Interviewer: The binder covers a patch of helices, strands and loops on a YcgN family cysteine cluster protein from Pseudomonadota.

The target sequence is: MRDRFWEHYSLGELNRREWEALCDGCGQCCLKRRVADGEVTVYSVACELLDIDTARCRDYANRLHRVPTCHELTPVSVPRYQDRLPGTCAYVRVHRGQPLPSWHPLLAGDRTRMRRKGITVSHYAIPSGTLSRRQKERHVMSRWSVGKRQQPATAPHSRRSTANSGRER

The starting design, a 64-residue minibinder, is: MMTELAQRFQAHMQRVFGGAESEAHARDIYRTQQEVFRANGYADPDLPRILKEAFEARIAELRQ

Folding the sequences together gives this model.
Amino acid sequence: MRDRFWEHYSLGELNRREWEALCDGCGQCCLKRRVADGEVTVYSVACELLDIDTARCRDYANRLHRVPTCHELTPVSVPRYQDRLPGTCAYVRVHRGQPLPSWHPLLAGDRTRMRRKGITVSHYAIPSGTLSRRQKERHVMSRWSVGKRQQPATAPHSRRSTANSGRER
Amino acid sequence: MMTELAQRFQAHMQRVFGGAESEAHARDIYRTQQEVFRANGYADPDLPRILKEAFEARIAELRQ
């Protein structure tokens, strides 16, 4: 992997190993969500294939066939879905030219820092099971209007601007 | 009164803060969780209260 690739390259310029290393393994993108009437709703309800204890997909290779609502994250799809993804997602951060969170495994060296800070879905997500849409409404975790979720405060240092990087032409 | 999400989150936060061995560590956890709340737009009003209560309880324990 190229040194500090998340600071120097766009998503489309990453190789497979760099792409896979960028995921922090938080499990948040595998929570059920609904986009309707200009609103995003995220439930504390895990995808059928998510191993809640590890926050890892049980069947990554076949997920797109087995779960119709599963989406593949690609350099094309991340910009399209960025307002529906977790605001701490590294793919969203790199796309926007924002720094990675300090707990990210690429900065911390492993996932121990994330675990100590409690940044996975492992203990509050429930299995999807046979929940109806109405039953899921008792498990709403997040809700916002499309395009109106404000950026969180980032690290006190300046963030990188995608518009001003020499690679954004 | 509390939702199932809030009950699970409370247990989770109590465990996470229980691992904080200093006030600085507990404050770092609290600040980080607040950042995640803002980034993810958490809608359940009990979650910020539960987070604050777990943090303050741990700070009180560490001062004993």

What does that surface offer?

Designer: One part includes the target's basic R116 and K117, with W103 and I119 nearby. Another runs from its E137 into a strand carrying M141, S142 and R143. All structures here are computed, and whether a mutation helps, hurts or preserves binding is also calculated rather than measured.

Interviewer: What happens with A43->W, in the binder's loop?

Designer: Alanine makes a backbone hydrogen bond with target M141 and rests against S142. Predicted affinity falls sharply. The mutant cannot be placed reliably, probably because an indole is too bulky so close to the strand.

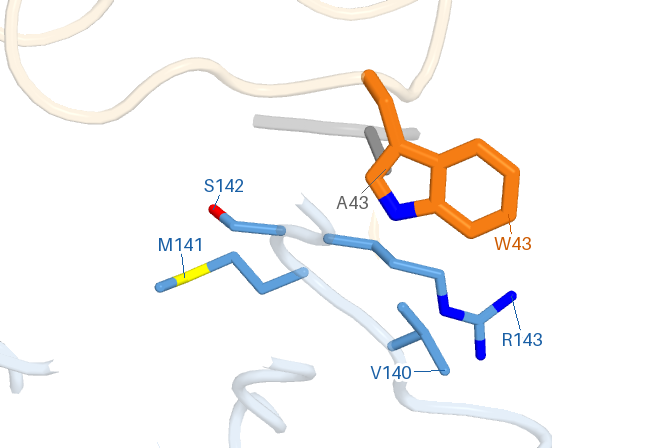
A43->W beside target M141 and S142, with the old side chain gray, the new one orange and target residues blue. Dashes in these pictures mark polar contacts in a single prediction; a bond that most other predictions lack is treated as absent in the text.

Interviewer: And T32->S, in helix 2?

Designer: Threonine touches the target's W103, K117 and I119 and hydrogen-bonds to K117. Serine comes out ahead in the prediction and joins the running best. It keeps the K117 bond, while binder E35 and V36 gain contact with target P101 and I119, respectively. Losing the methyl may let the helix settle better.

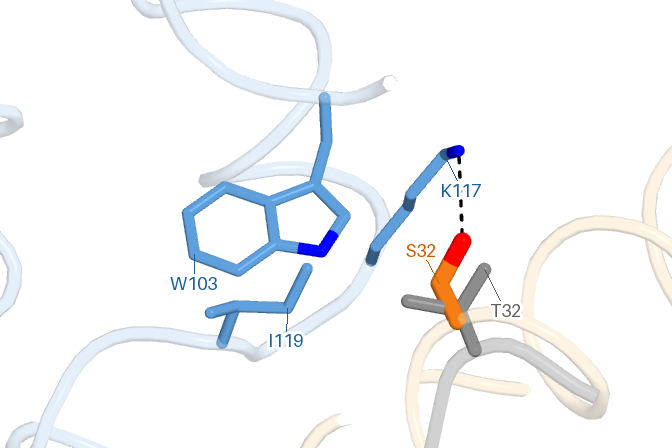
T32->S with target W103, K117 and I119.

Interviewer: Next door, what does Q33->E do?

Designer: Glutamine hydrogen-bonds to the backbone of target K117 and G118. Glutamate is strongly disfavored by the calculation, and no dependable binding arrangement emerges. An amide can donate hydrogen bonds to backbone carbonyls and a carboxylate cannot, which likely matters here.

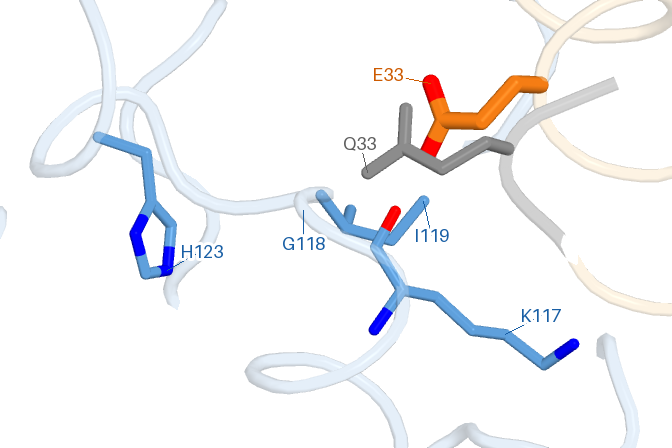
Q33->E near target K117 and G118.

Interviewer: How about E35->L, farther along that helix?

Designer: Glutamate lies against target P101. Predicted affinity is essentially unchanged, so E35 stays. Leucine touches both P101 and W103, but binder L47 loses contact with target M141, perhaps cancelling any gain.

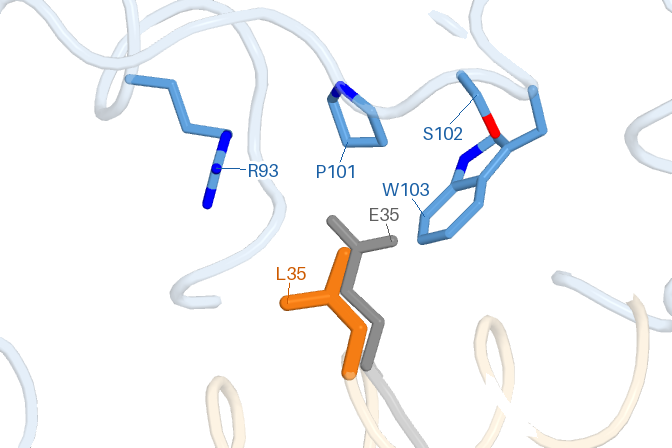
E35->L beside target P101 and W103.

Interviewer: What about D28->Y, also in helix 2?

Designer: Aspartate forms a salt bridge with target K117. This mutant comes out far behind in the prediction, with its placement uncertain. Exchanging a negative charge for a large ring probably suits this basic patch poorly.

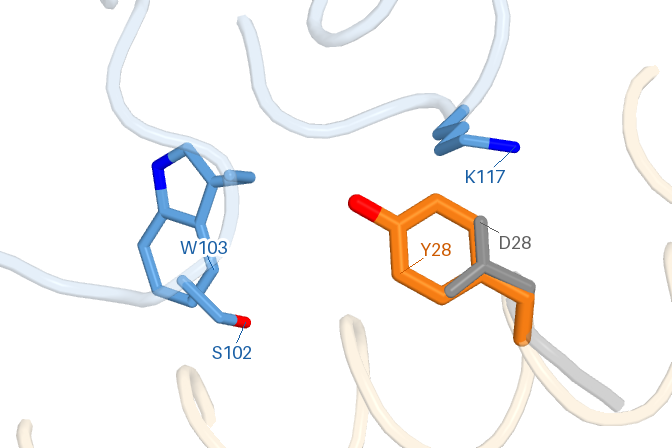
D28->Y with target W103 and K117.

Interviewer: Back at position 32, how does S32->E fare?

Designer: Serine touches and hydrogen-bonds to target K117. Predicted affinity falls steeply, and the model finds no convincing complex. Glutamate could in principle pair with lysine, but this site seems to prefer a small side chain.

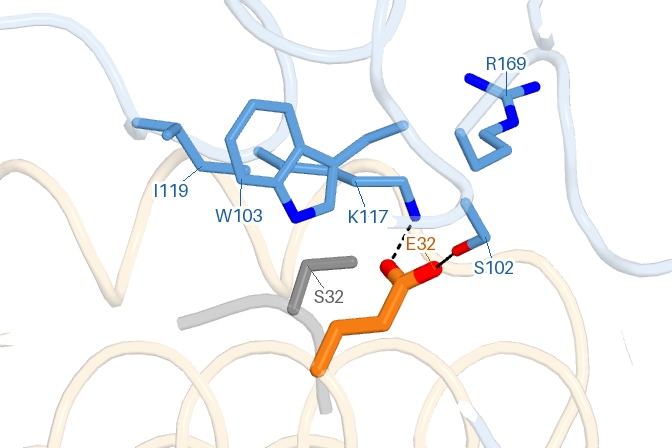
S32->E among target W103, K117 and I119.

Interviewer: And I29->Q, a turn earlier?

Designer: Isoleucine leans on target K117. The mutation is disfavored by the calculation. Glutamine hydrogen-bonds to K117 and the backbone of target R116, yet binder Q33 loses its bond to target G118, and binder V16 and L47 lose contacts too. The new bonds may not repay that disturbance.

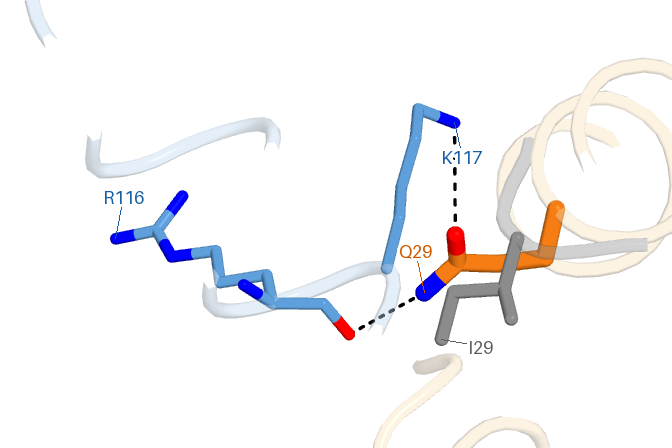
I29->Q next to target R116 and K117.

Interviewer: Over in helix 3, what comes of L47->W?

Designer: Leucine contacts target M141. Predicted affinity rises, making this mutant the running best. Tryptophan spans the target's V140 and M141, plausibly burying more nonpolar surface. Helix 1 also changes partners: binder E4, L5 and R8 engage target R138, while L5 and R8 give up some earlier contacts.

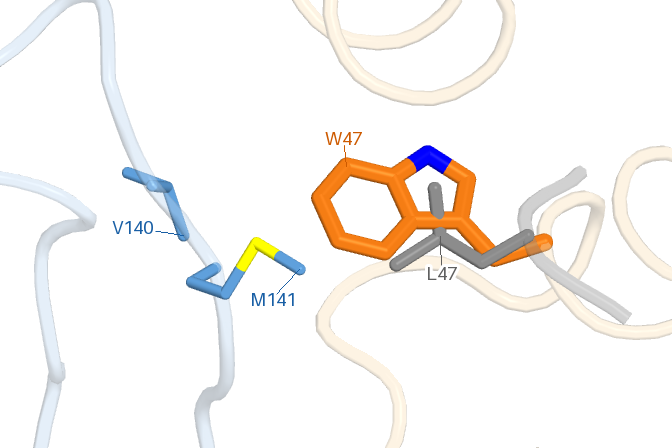
L47->W with target V140 and M141, the old binder laid onto the new pose.

Interviewer: Returning to the loop, what does A43->V do?

Designer: Alanine now rests against target S142. Valine comes out behind in the prediction. It touches the target's S142 and R143 and makes a backbone bond with M141, but helix 1 trades its contacts with target R138 for others. Even modest extra bulk here may change how the binder sits.

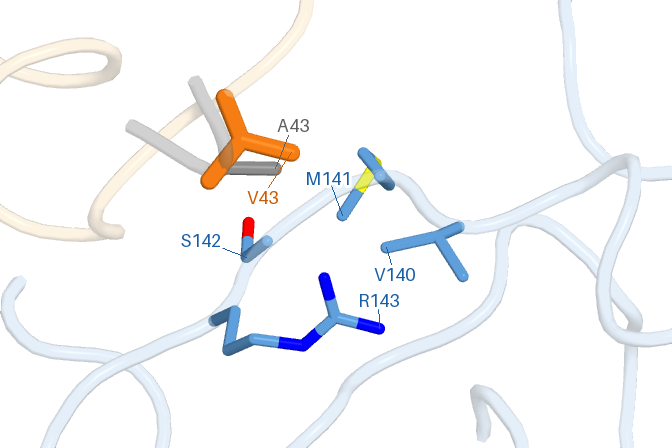
A43->V beside target M141, S142 and R143.

Interviewer: What about F37->Q, in helix 2?

Designer: Phenylalanine lies against target M141. Glutamine is strongly favored by the calculation and is carried forward. It hydrogen-bonds to the target's M141 backbone and to S142, suggesting that this strand is better served by a polar partner than by a ring. Helix 1 adjusts again, with binder L5 reaching target R143 and binder R8 reaching target E137 and V140.

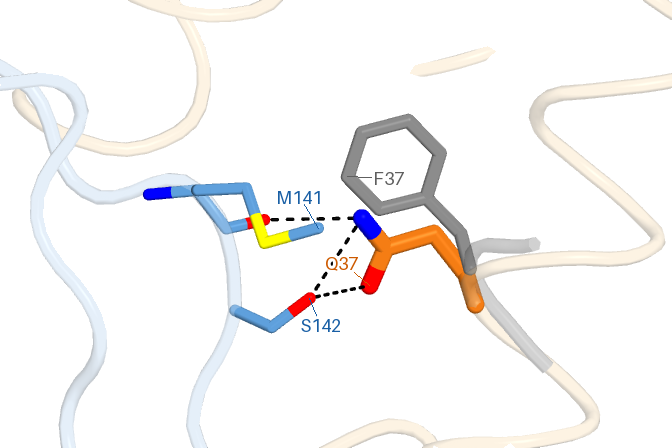
F37->Q with target M141 and S142.

Interviewer: A turn farther on, how does N40->S fare?

Designer: Asparagine hydrogen-bonds to the target's G87 backbone and S142, and touches its W144. Predicted affinity falls a long way, and no reliable placement remains. Serine is probably too short to bridge the target's loop and strand.

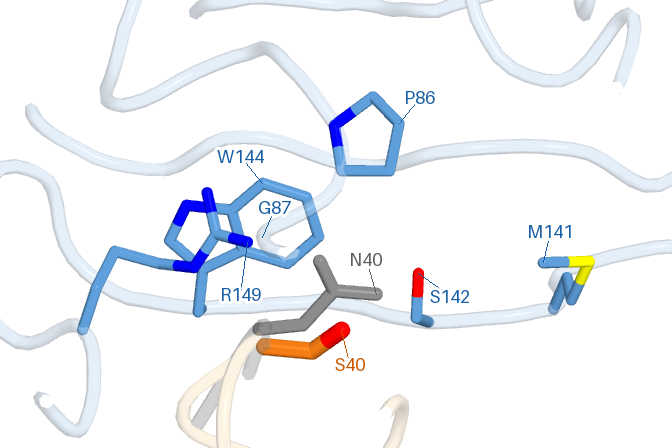
N40->S among target G87, S142 and W144.

Interviewer: And W47->L, restoring the starting residue?

Designer: In the running best, tryptophan sits against target S142. The reversal comes out far behind in the prediction, so W47 stays. Leucine only grazes target M141, and the binder shifts, rearranging the contacts of helix 1. The large ring appears to help hold the binder's orientation.

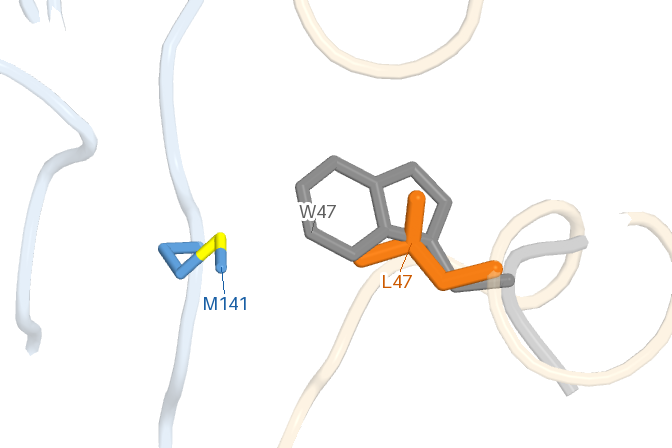
W47->L near target M141, the old binder laid onto the new pose.

Interviewer: In helix 1, what happens with F9->Y?

Designer: Phenylalanine just brushes the target's V140 and M141. Tyrosine is heavily disfavored by the calculation. Its own contact is equally faint and does not explain the result. Elsewhere, binder Q37 and E35 lose hydrogen bonds to target M141 and W103, respectively, so the hydroxyl may disturb how the binder's helices fit together.

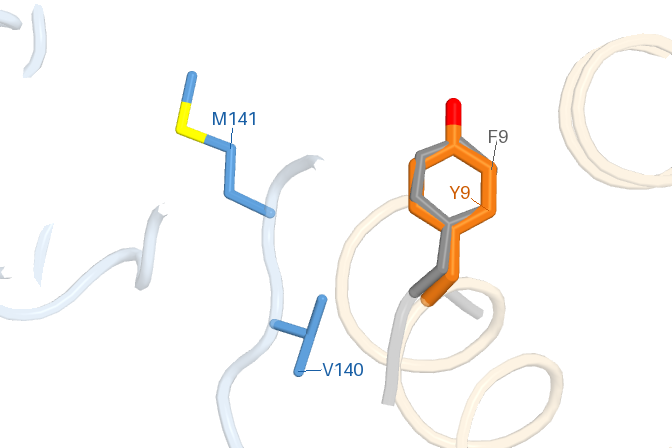
F9->Y with target V140 and M141.

Interviewer: What about its neighbor, R8->L?

Designer: Arginine touches the target's E137, R138 and V140, with hydrogen bonds to the E137 and V140 backbones. The prediction comes out about level, and R8 is retained. Leucine still touches R138 and V140, while binder E4 gains a salt bridge to target R138 that may offset the lost bonds.

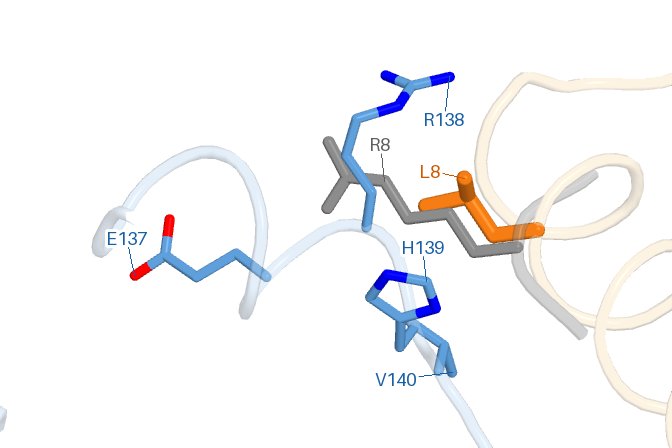
R8->L beside target E137, R138 and V140.

Interviewer: How does Q37->S compare with the running best?

Designer: Glutamine hydrogen-bonds to the target's M141 backbone and S142. With serine, predicted affinity falls sharply. It makes no lasting target contact, and binder N40 also loses its bond to S142. Polarity alone seems insufficient without the length to reach the strand.

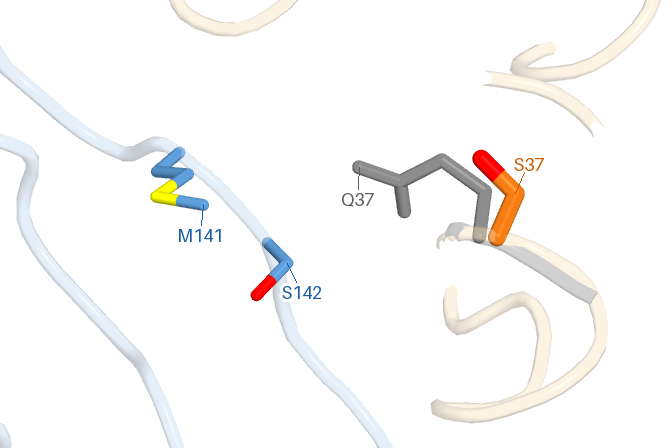
Q37->S with target M141 and S142.

Interviewer: And I29->R, in helix 2?

Designer: Isoleucine now only skims the target's R116, K117, G118 and H123. Predicted affinity holds about steady, so I29 stays. Arginine hydrogen-bonds to the target's R116 backbone and H123, while binder V16 loses its own bond to H123. That exchange, and the cost of ordering a flexible side chain, may leave no net gain.

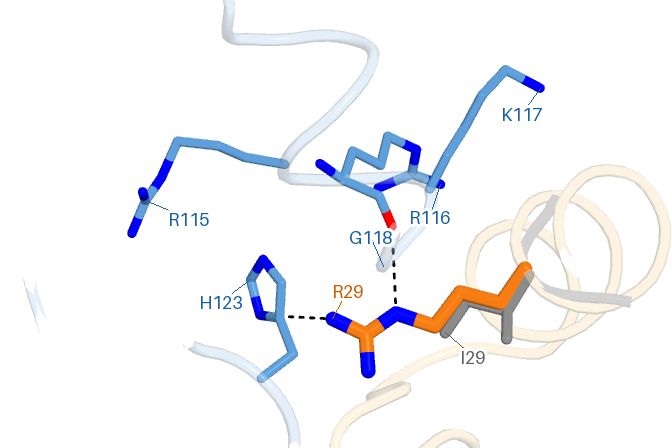
I29->R among target R116, K117, G118 and H123.

Interviewer: Which design is best overall?

Designer: The one combining T32->S, L47->W and F37->Q. It comes out far ahead of the start in the prediction, with a confidently modelled interface.

Its sequence is: MMTELAQRFQAHMQRVFGGAESEAHARDIYRSQQEVQRANGYADPDWPRILKEAFEARIAELRQ

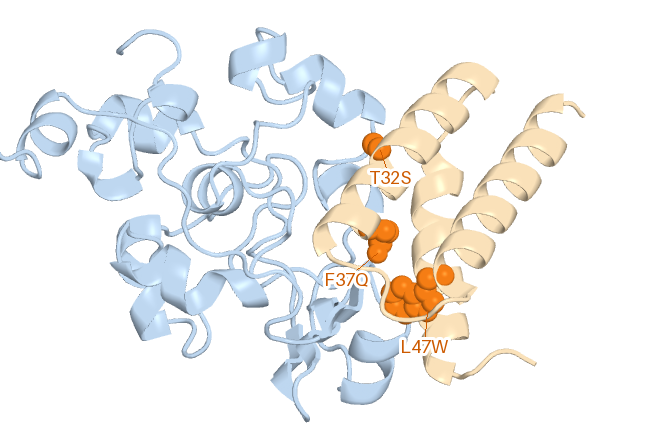
The final complex, with the target pale blue, the binder pale orange and side chains that differ from the start as orange spheres.

Interviewer: What does this target want from a binder?

Designer: The predictions favor amides at binder positions 37 and 40 that reach the target strand around S142, backed by a large aromatic at 47 and a small alanine at 43. Facing the target's basic patch, they favor the binder's acidic D28, small S32 and hydrogen-bond donor Q33. Binder positions 8 and 35 tolerate leucine, and 29 tolerates arginine but not glutamine, so added contacts need not raise predicted affinity. The calculations argue against bulk at binder positions 28 and 43, glutamate at 32 or 33, tyrosine at 9, and shortening the side chains at 37, 40 or 47.